User: The target is a cation:proton antiporter regulatory subunit from Bacillaceae, possibly a single domain of it.

Target sequence: MAFSDLIIEGCKVEKGAKSIGRTLGELAVRQNYDVTVIAIIKHNQDKLLNPGADALIEENDTLVLSGERNHLKKLSHQFL

Starting 83-residue minibinder: SEEEEKEREGIRRAARIILRVKRNGGDPYGLTEEDVIFLESFLKELKKKVKNFRNPEGKQIAEVLIAILEKILKQYYEQQKQQ

The two are predicted to dock like this:
């Protein structure tokens, strides 16, 4: 049974996003959306691999996300 | 197309490996030889494709995937040397 919709997708933190200035732990992305942040591409192009709960989200960061497509859409709509 | 479906399946398998290793605190302990063979092949193909990416966003995501998977394999091989 290998029909999982698990994907890997980049999601940019746009100006005005509610997530700006918060940590991954504060957003509780995995608990609330069943989505995992596997990396953050910082606005200066630095790449944070396997970021922890204390990683800060800033404007123009790109979150590299893994999860089901529908869950990624909900996360993007509500916080990004 | 059949080729696109193979790519999606490969990405799903790579994602499962990444998530399992992340859940283990970064330790590749549970990787099988079959997983390692898959990752080596997947990385080779991804590196080839990334040279031709036109979309900067997609290229950055692919480079992140390459870096994550290379780190997993490196740690796997280091553990094999200690045993």
């Amino acid at each position: 049974m290998a029909f999982s919709d698990l994907i890997i997708e980049g999601c940019k933190v746009e100006k005005g996003a509610k997530s700006i200035g918060r940590t991954l732990g504060e957003l509780a992305v995995r608990q609330n959306y069943d989505v995992t942040v596997i990396a953050i591409i910082k606005h200066n192009q630095d790449k944070l691999l396997n970021p922890g709960a204390d990683a800060l989200i800033e404007e123009n960061d790109t979150l590299v996300l893994s999860g089901e497509r529908n869950h990624l859409k909900k996360l993007s709509h509500q916080f990004l | 197309s059949e080729e696109e479906e193979k790519e999606r399946e490969g990405i799903r398998r790579a994602a499962r490996i990444i998530l399992r290793v992340k859940r283990n605190g970064g330790d590749p302990y549970g990787l099988t030889e079959e997983d390692v063979i898959f990752l080596e092949s997947f990385l080779k193909e991804l590196k080839k494709k990334v040279k031709n990416f036109r979309n900067p966003e997609g290229k950055q995501i692919a480079e992140v995937l390459i870096a994550i998977l290379e780190k997993i394999l490196k740690q796997y091989y280091e553990q094999q040397k200690q045993q």

What is the site like?

Expert: It consists mostly of strands bearing hydrophobic residues, including target Ile8, Ile38, Ile41 and Leu49, with adjoining loops and polar groups. The binder's first and third helices lie against it. All structures and outcomes here are computed, not measured.

User: For the first round, characterise the binding outcome of changing binder arginine 23 to aspartate.

Expert: Predicted binding is essentially unchanged. Arg23 sits near the like-charged target Arg30, whereas Asp23 forms a salt bridge with it. The better charge match brings no clear gain, so the starting sequence remains the working design, the base for each round until something beats it.

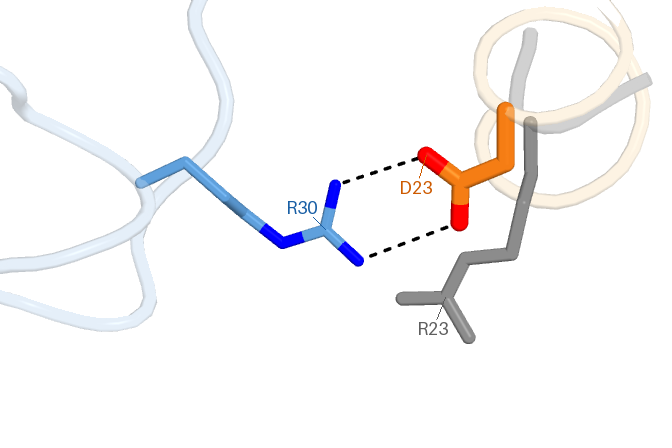
Arginine 23 to aspartate beside target Arg30, with the old side chain gray, the new one orange and target residues blue. Throughout, dashed lines are the polar contacts of just the one model drawn; the text counts only contacts that most of the models share.

User: In which direction do glutamate 9 to arginine and alanine 67 to isoleucine push binding?

Expert: Nowhere much, by prediction. Binder position 9 has no stable contact either way. Ile67, in the third helix, rests against target Leu49, which alanine only grazes. Neither substitution is kept.

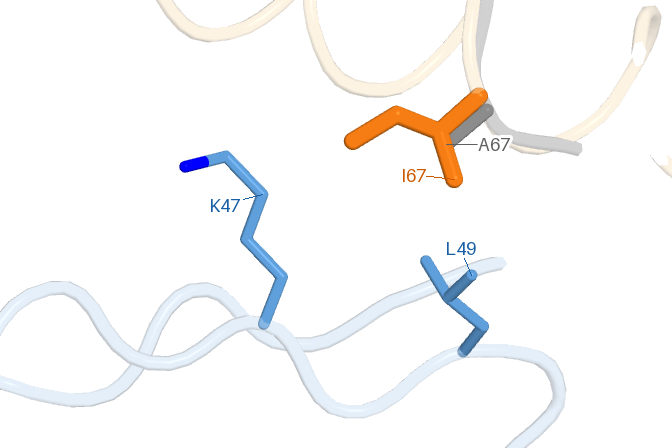
Alanine 67 to isoleucine, with target Lys47 and Leu49.

User: If built, would a lysine 22 to phenylalanine variant beat the working design?

Expert: Most likely, the predictions say. In the first helix, Lys22 contacts target Thr36 and hydrogen-bonds to Asn50. Phe22 instead lies against target Ile38 and Asn50, suggesting that covering hydrophobic surface outweighs the hydrogen bond. The substitution is kept.

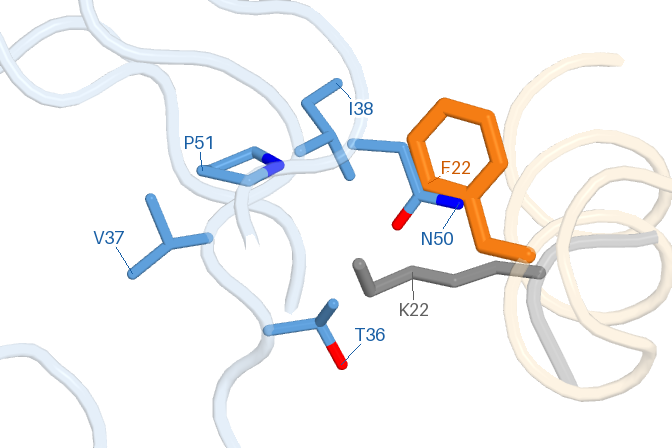
Lysine 22 to phenylalanine, with target Thr36, Ile38 and Asn50.

User: Is binding impaired by leucine 19 to tryptophan with glycine 26 to asparagine?

Expert: Yes, it is predicted to weaken. Leu19 touches target Leu6, Thr36 and Ser66, while Trp19 only skims Thr36, perhaps being too bulky. Binder Asn26, in a loop, hydrogen-bonds to target Asn50, and small gains appear elsewhere, but the pair is dropped.

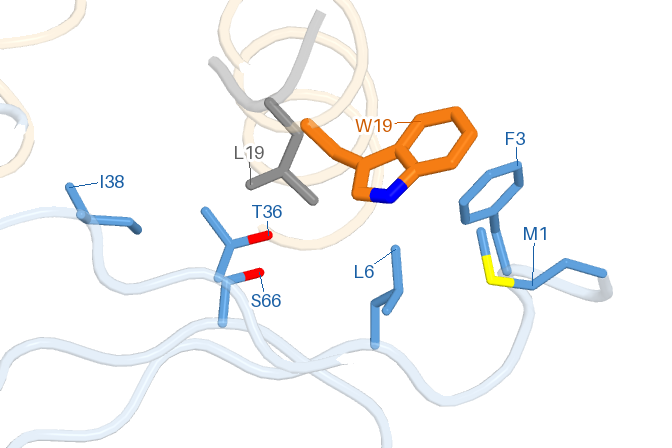
Leucine 19 to tryptophan, with target Leu6, Thr36 and Ser66.

User: Characterise the outcome of leucine 19 to isoleucine with isoleucine 68 to valine.

Expert: Predicted binding improves, and both are kept. Ile19 retains target Leu6 and Thr36 but loses Ser66; Val68 meets target Ile38 and Leu49, as isoleucine does. These contacts do not explain the gain.

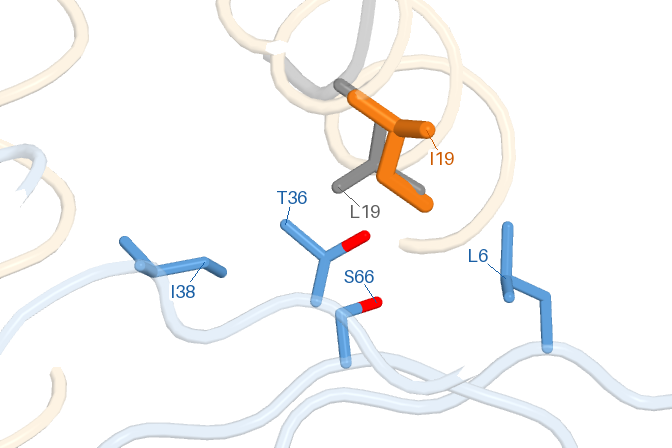
Leucine 19 to isoleucine, with target Leu6, Thr36 and Ser66.

User: Which way do isoleucine 19 to leucine, valine 64 to leucine and alanine 67 to leucine push binding?

Expert: Sharply downward in the predictions, so none is kept. Leu19 loses target Leu6. Leu64 adds target Leu49, while Leu67 only brushes it, despite alanine now resting there. Crowding is possible, but no single substitution can be blamed.

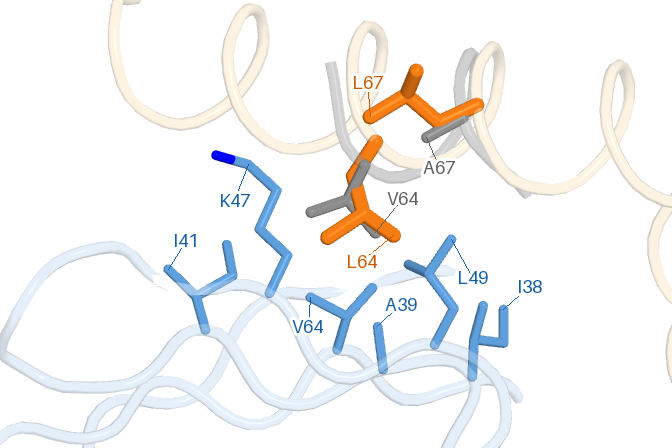
Valine 64 and alanine 67 each to leucine, with target Ile41, Lys47 and Leu49.

User: Would alanine 15 to tyrosine beat the working design?

Expert: Probably not; it is predicted to fall far short. Ala15 sits against target Leu6 and Ile8. Tyrosine trades Leu6 for Ile7, and binder Ile11, Arg12 and Ile18 lose packing, suggesting that the ring disturbs how the first helix sits. Alanine stays.

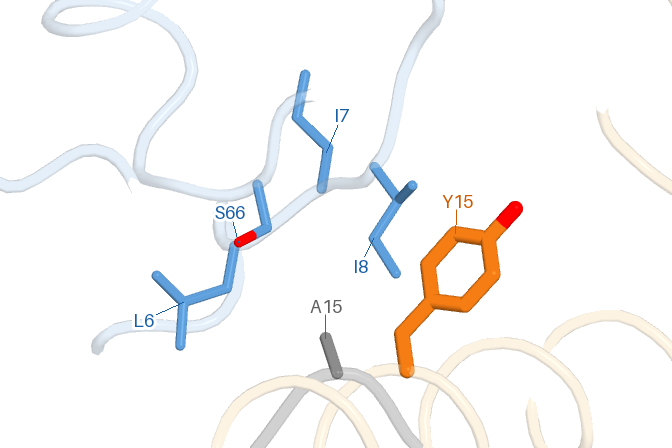
Alanine 15 to tyrosine, with target Leu6, Ile7 and Ile8.

User: Is binding impaired by isoleucine 19 to histidine, glutamine 60 to leucine and valine 64 to phenylalanine?

Expert: Yes, severely, by prediction, and all are discarded. No reliable binding arrangement emerges, so the new contacts are unknown. Leucine cannot reproduce Gln60's hydrogen bond to target Gln45, and rings replace two aliphatic interface residues; any of these could matter.

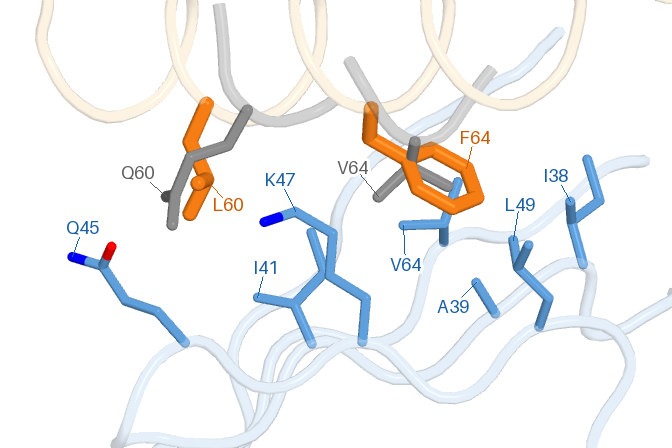
Valine 64 to phenylalanine and glutamine 60 to leucine, with target Ile41, Gln45 and Lys47.

User: Characterise the outcome of glycine 25 to proline.

Expert: Computed binding is about the same. This loop glycine grazes target Asn50, and proline makes no lasting contact, so little seems at stake. Glycine stays.

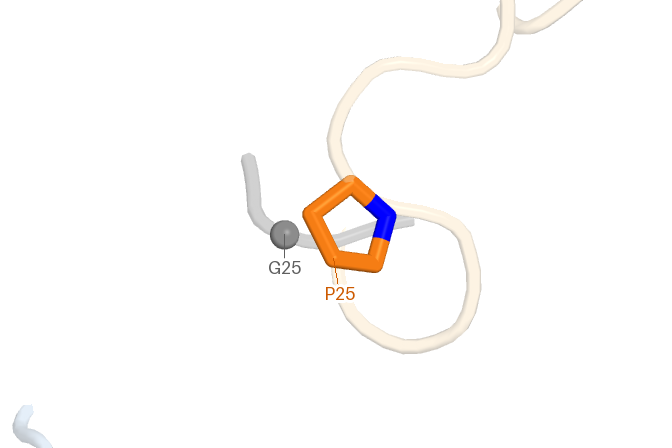
Glycine 25 to proline, with no target residue near enough to draw.

User: Where do isoleucine 18 to valine, isoleucine 19 to leucine and phenylalanine 22 to serine push binding?

Expert: Far downward, as modelled. Val18 keeps target Ile38, but Leu19 loses target Leu6, and Ser22 gives up target Ile38 and only skims Asn50 and Pro51. The binder shifts, its Ala15 leaving target Leu6 and Ile8. Reduced first-helix packing plausibly outweighs new third-helix contacts. Nothing is kept.

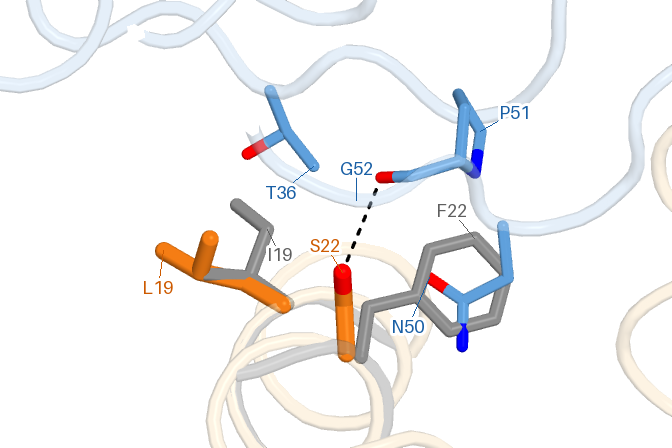
Phenylalanine 22 to serine and isoleucine 19 to leucine near target Thr36, Asn50 and Pro51, with the old binder overlaid on the new pose.

User: Would isoleucine 19 to leucine with isoleucine 61 to methionine beat the working design?

Expert: Probably not; predicted binding is much worse, and both are dropped. Met61 reaches beyond target Gly10 to Ile8, Glu9 and Val64, but binder residues 12 and 19 both lose target Leu6. More contact at one position need not improve the whole interface.

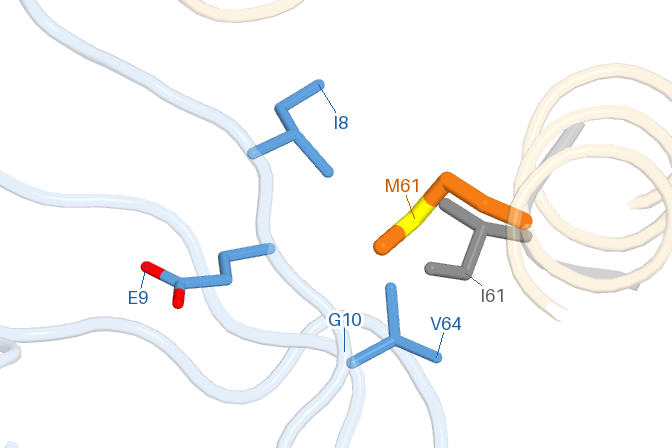
Isoleucine 61 to methionine, with target Ile8, Glu9, Gly10 and Val64.

User: Is binding impaired by glutamate 57 to leucine, isoleucine 61 to valine and alanine 67 to leucine?

Expert: Not at all; it is predicted to improve, and all three carry forward. Unlike glutamate, Leu57 settles on target Gly10, while residue 61 moves from there to target Val64. Leu67 only grazes target Lys47 and Leu49. Extended hydrophobic coverage may help, though the contributions cannot be separated.

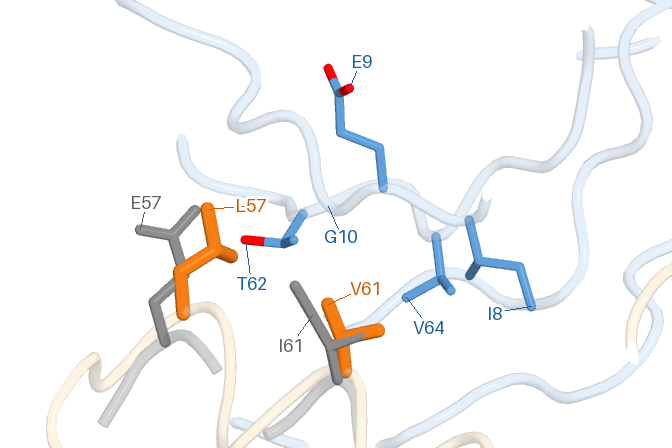
Isoleucine 61 to valine and glutamate 57 to leucine, with target Gly10 and Val64.

User: Characterise the outcome of arginine 16 to methionine.

Expert: Expected binding is roughly unchanged. Met16 makes fuller contact with target Leu6 than arginine does, without evident benefit, so it is not adopted.

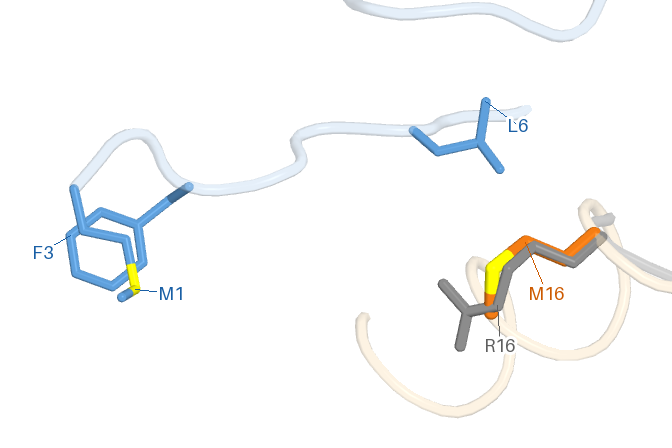
Arginine 16 to methionine, with target Met1, Phe3 and Leu6.

User: In which direction does valine 64 to phenylalanine alone push binding?

Expert: Steeply downward, by prediction. Binder Val64 nestles among target Ala39, Ile41, Lys47 and Val64. With phenylalanine, the binder cannot be placed reliably, suggesting that the ring is too large for this hollow. Valine stays.

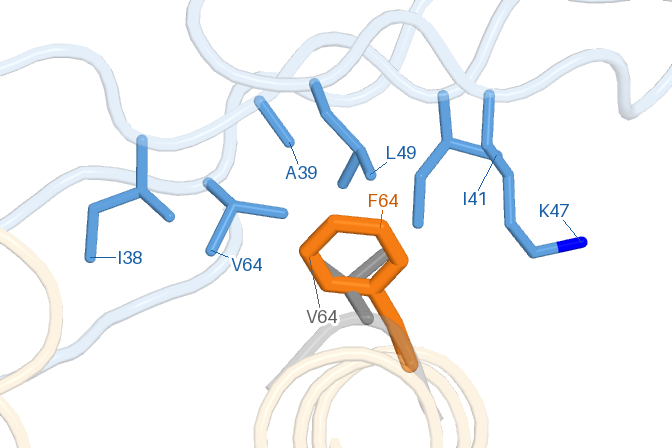
Valine 64 to phenylalanine, with target Ala39, Ile41, Lys47 and Val64.

User: Would alanine 15 to leucine, arginine 16 to isoleucine and arginine 23 to aspartate beat the working design?

Expert: Most likely; predicted binding improves, and all are kept. Leu15 adds target Ile7 while holding Leu6 and Ile8, and Ile16 still only brushes target Leu6. Residue 23 exchanges a salt bridge with target Asp34 for one with Arg30, removing a like-charge pairing. Binder Val61 switches to target Ile8, while binder Ile11 and Ile18 lose packing. Leu15 is a plausible contributor, since aspartate alone makes little difference in the first round, but its effect is not isolated.

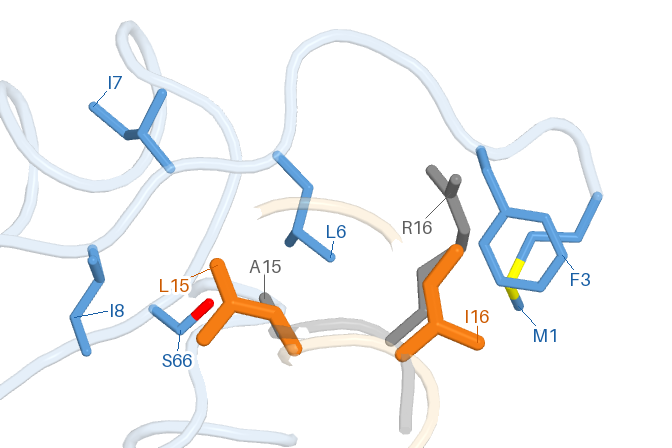
Alanine 15 to leucine and arginine 16 to isoleucine, with target Leu6, Ile7 and Ile8.

User: Is binding impaired by valine 61 to phenylalanine with leucine 67 to tyrosine?

Expert: Yes, heavily, in the predictions. Phe61 leaves target Ile8 for Glu9, Gly10 and Val64, and Tyr67 leans on target Leu49. Binder Arg12 loses its hydrogen bond to the backbone of target Ser4, and binder Leu57 and Val64 lose some packing. The rings may unseat their neighbours; neither is kept.

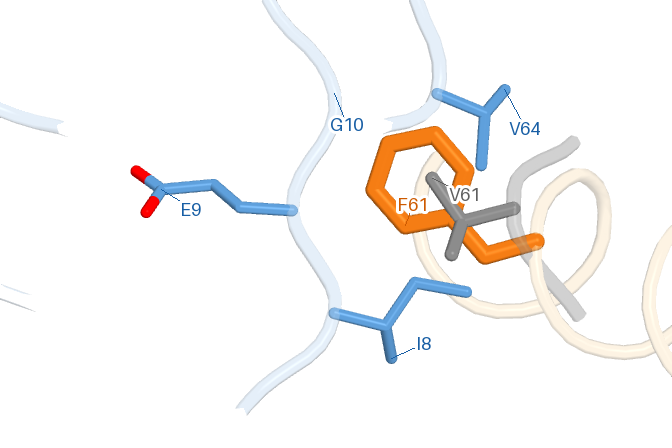
Valine 61 to phenylalanine, with target Ile8, Glu9, Gly10 and Val64.

User: Characterise the outcome of leucine 65 to isoleucine.

Expert: Modelled binding stays about level. Ile65 meets target Ile8 more fully, but this similar side chain offers no clear advantage. Leucine remains.

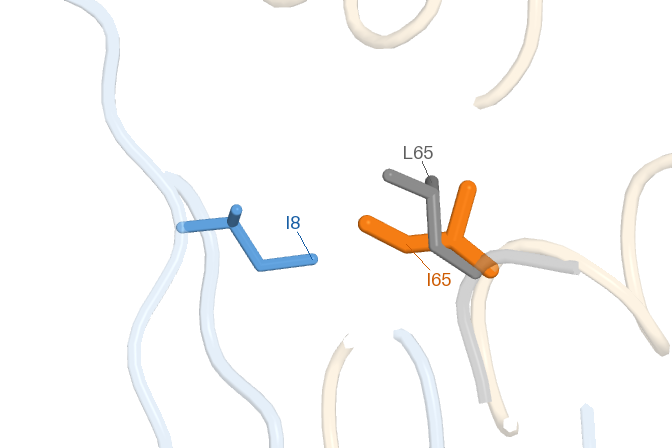
Leucine 65 to isoleucine, with target Ile8.

User: Which way does glycine 25 to threonine push binding?

Expert: Nowhere; the prediction stays put. Like proline, threonine loses the faint contact with target Asn50, which apparently matters little. Glycine remains.

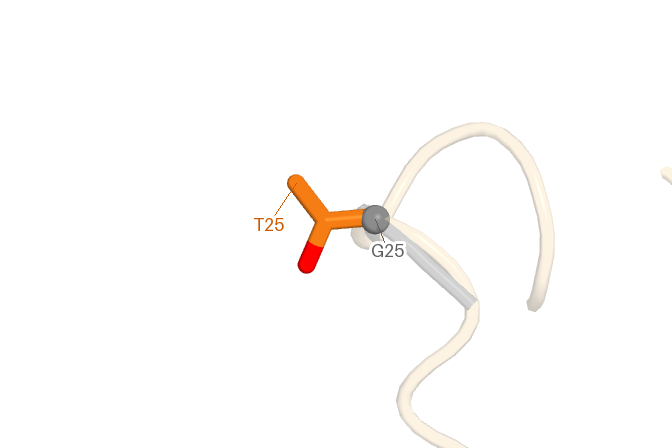
Glycine 25 to threonine, with no target residue near enough to draw.

User: Which design is best overall?

Expert: The working design from round 15: SEEEEKEREGIRRALIIIIRVFDNGGDPYGLTEEDVIFLESFLKELKKKVKNFRNPLGKQVAEVLILVLEKILKQYYEQQKQQ

It carries Leu15, Ile16, Ile19, Phe22, Asp23, Leu57, Val61, Leu67 and Val68. Its interface is confidently modelled, and its predicted binding is far better than the start's.

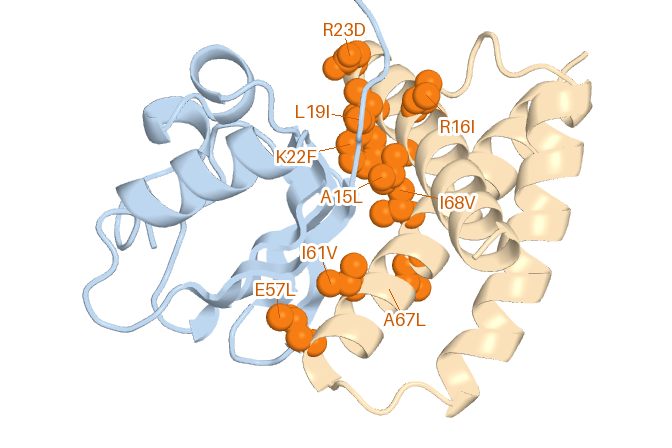
The final complex, with the target pale blue, the binder pale orange and side chains that differ from the start as orange spheres.

User: What does this target want from a binder?

Expert: The predictions favor fitted hydrophobic side chains on both helices. On the first, Leu15 covers target Leu6 through Ile8, Ile19 spans target Leu6 and Thr36, and aromatic Phe22 covers target Ile38 and Asn50. On the third, Leu57 lies over target Gly10, with compact valines at 61, 64 and 68 against the strands. Polar partners complete the interface: binder Arg12 with target Ser4 and Asp5, binder Asp23 with target Arg30, and binder Gln60 with target Gln45.

They disfavor tyrosine at binder position 15 and phenylalanine at 64. Less certainly, since the evidence comes from combined substitutions, they also disfavor replacing Ile19, shrinking Phe22 to serine, or putting methionine or phenylalanine at 61.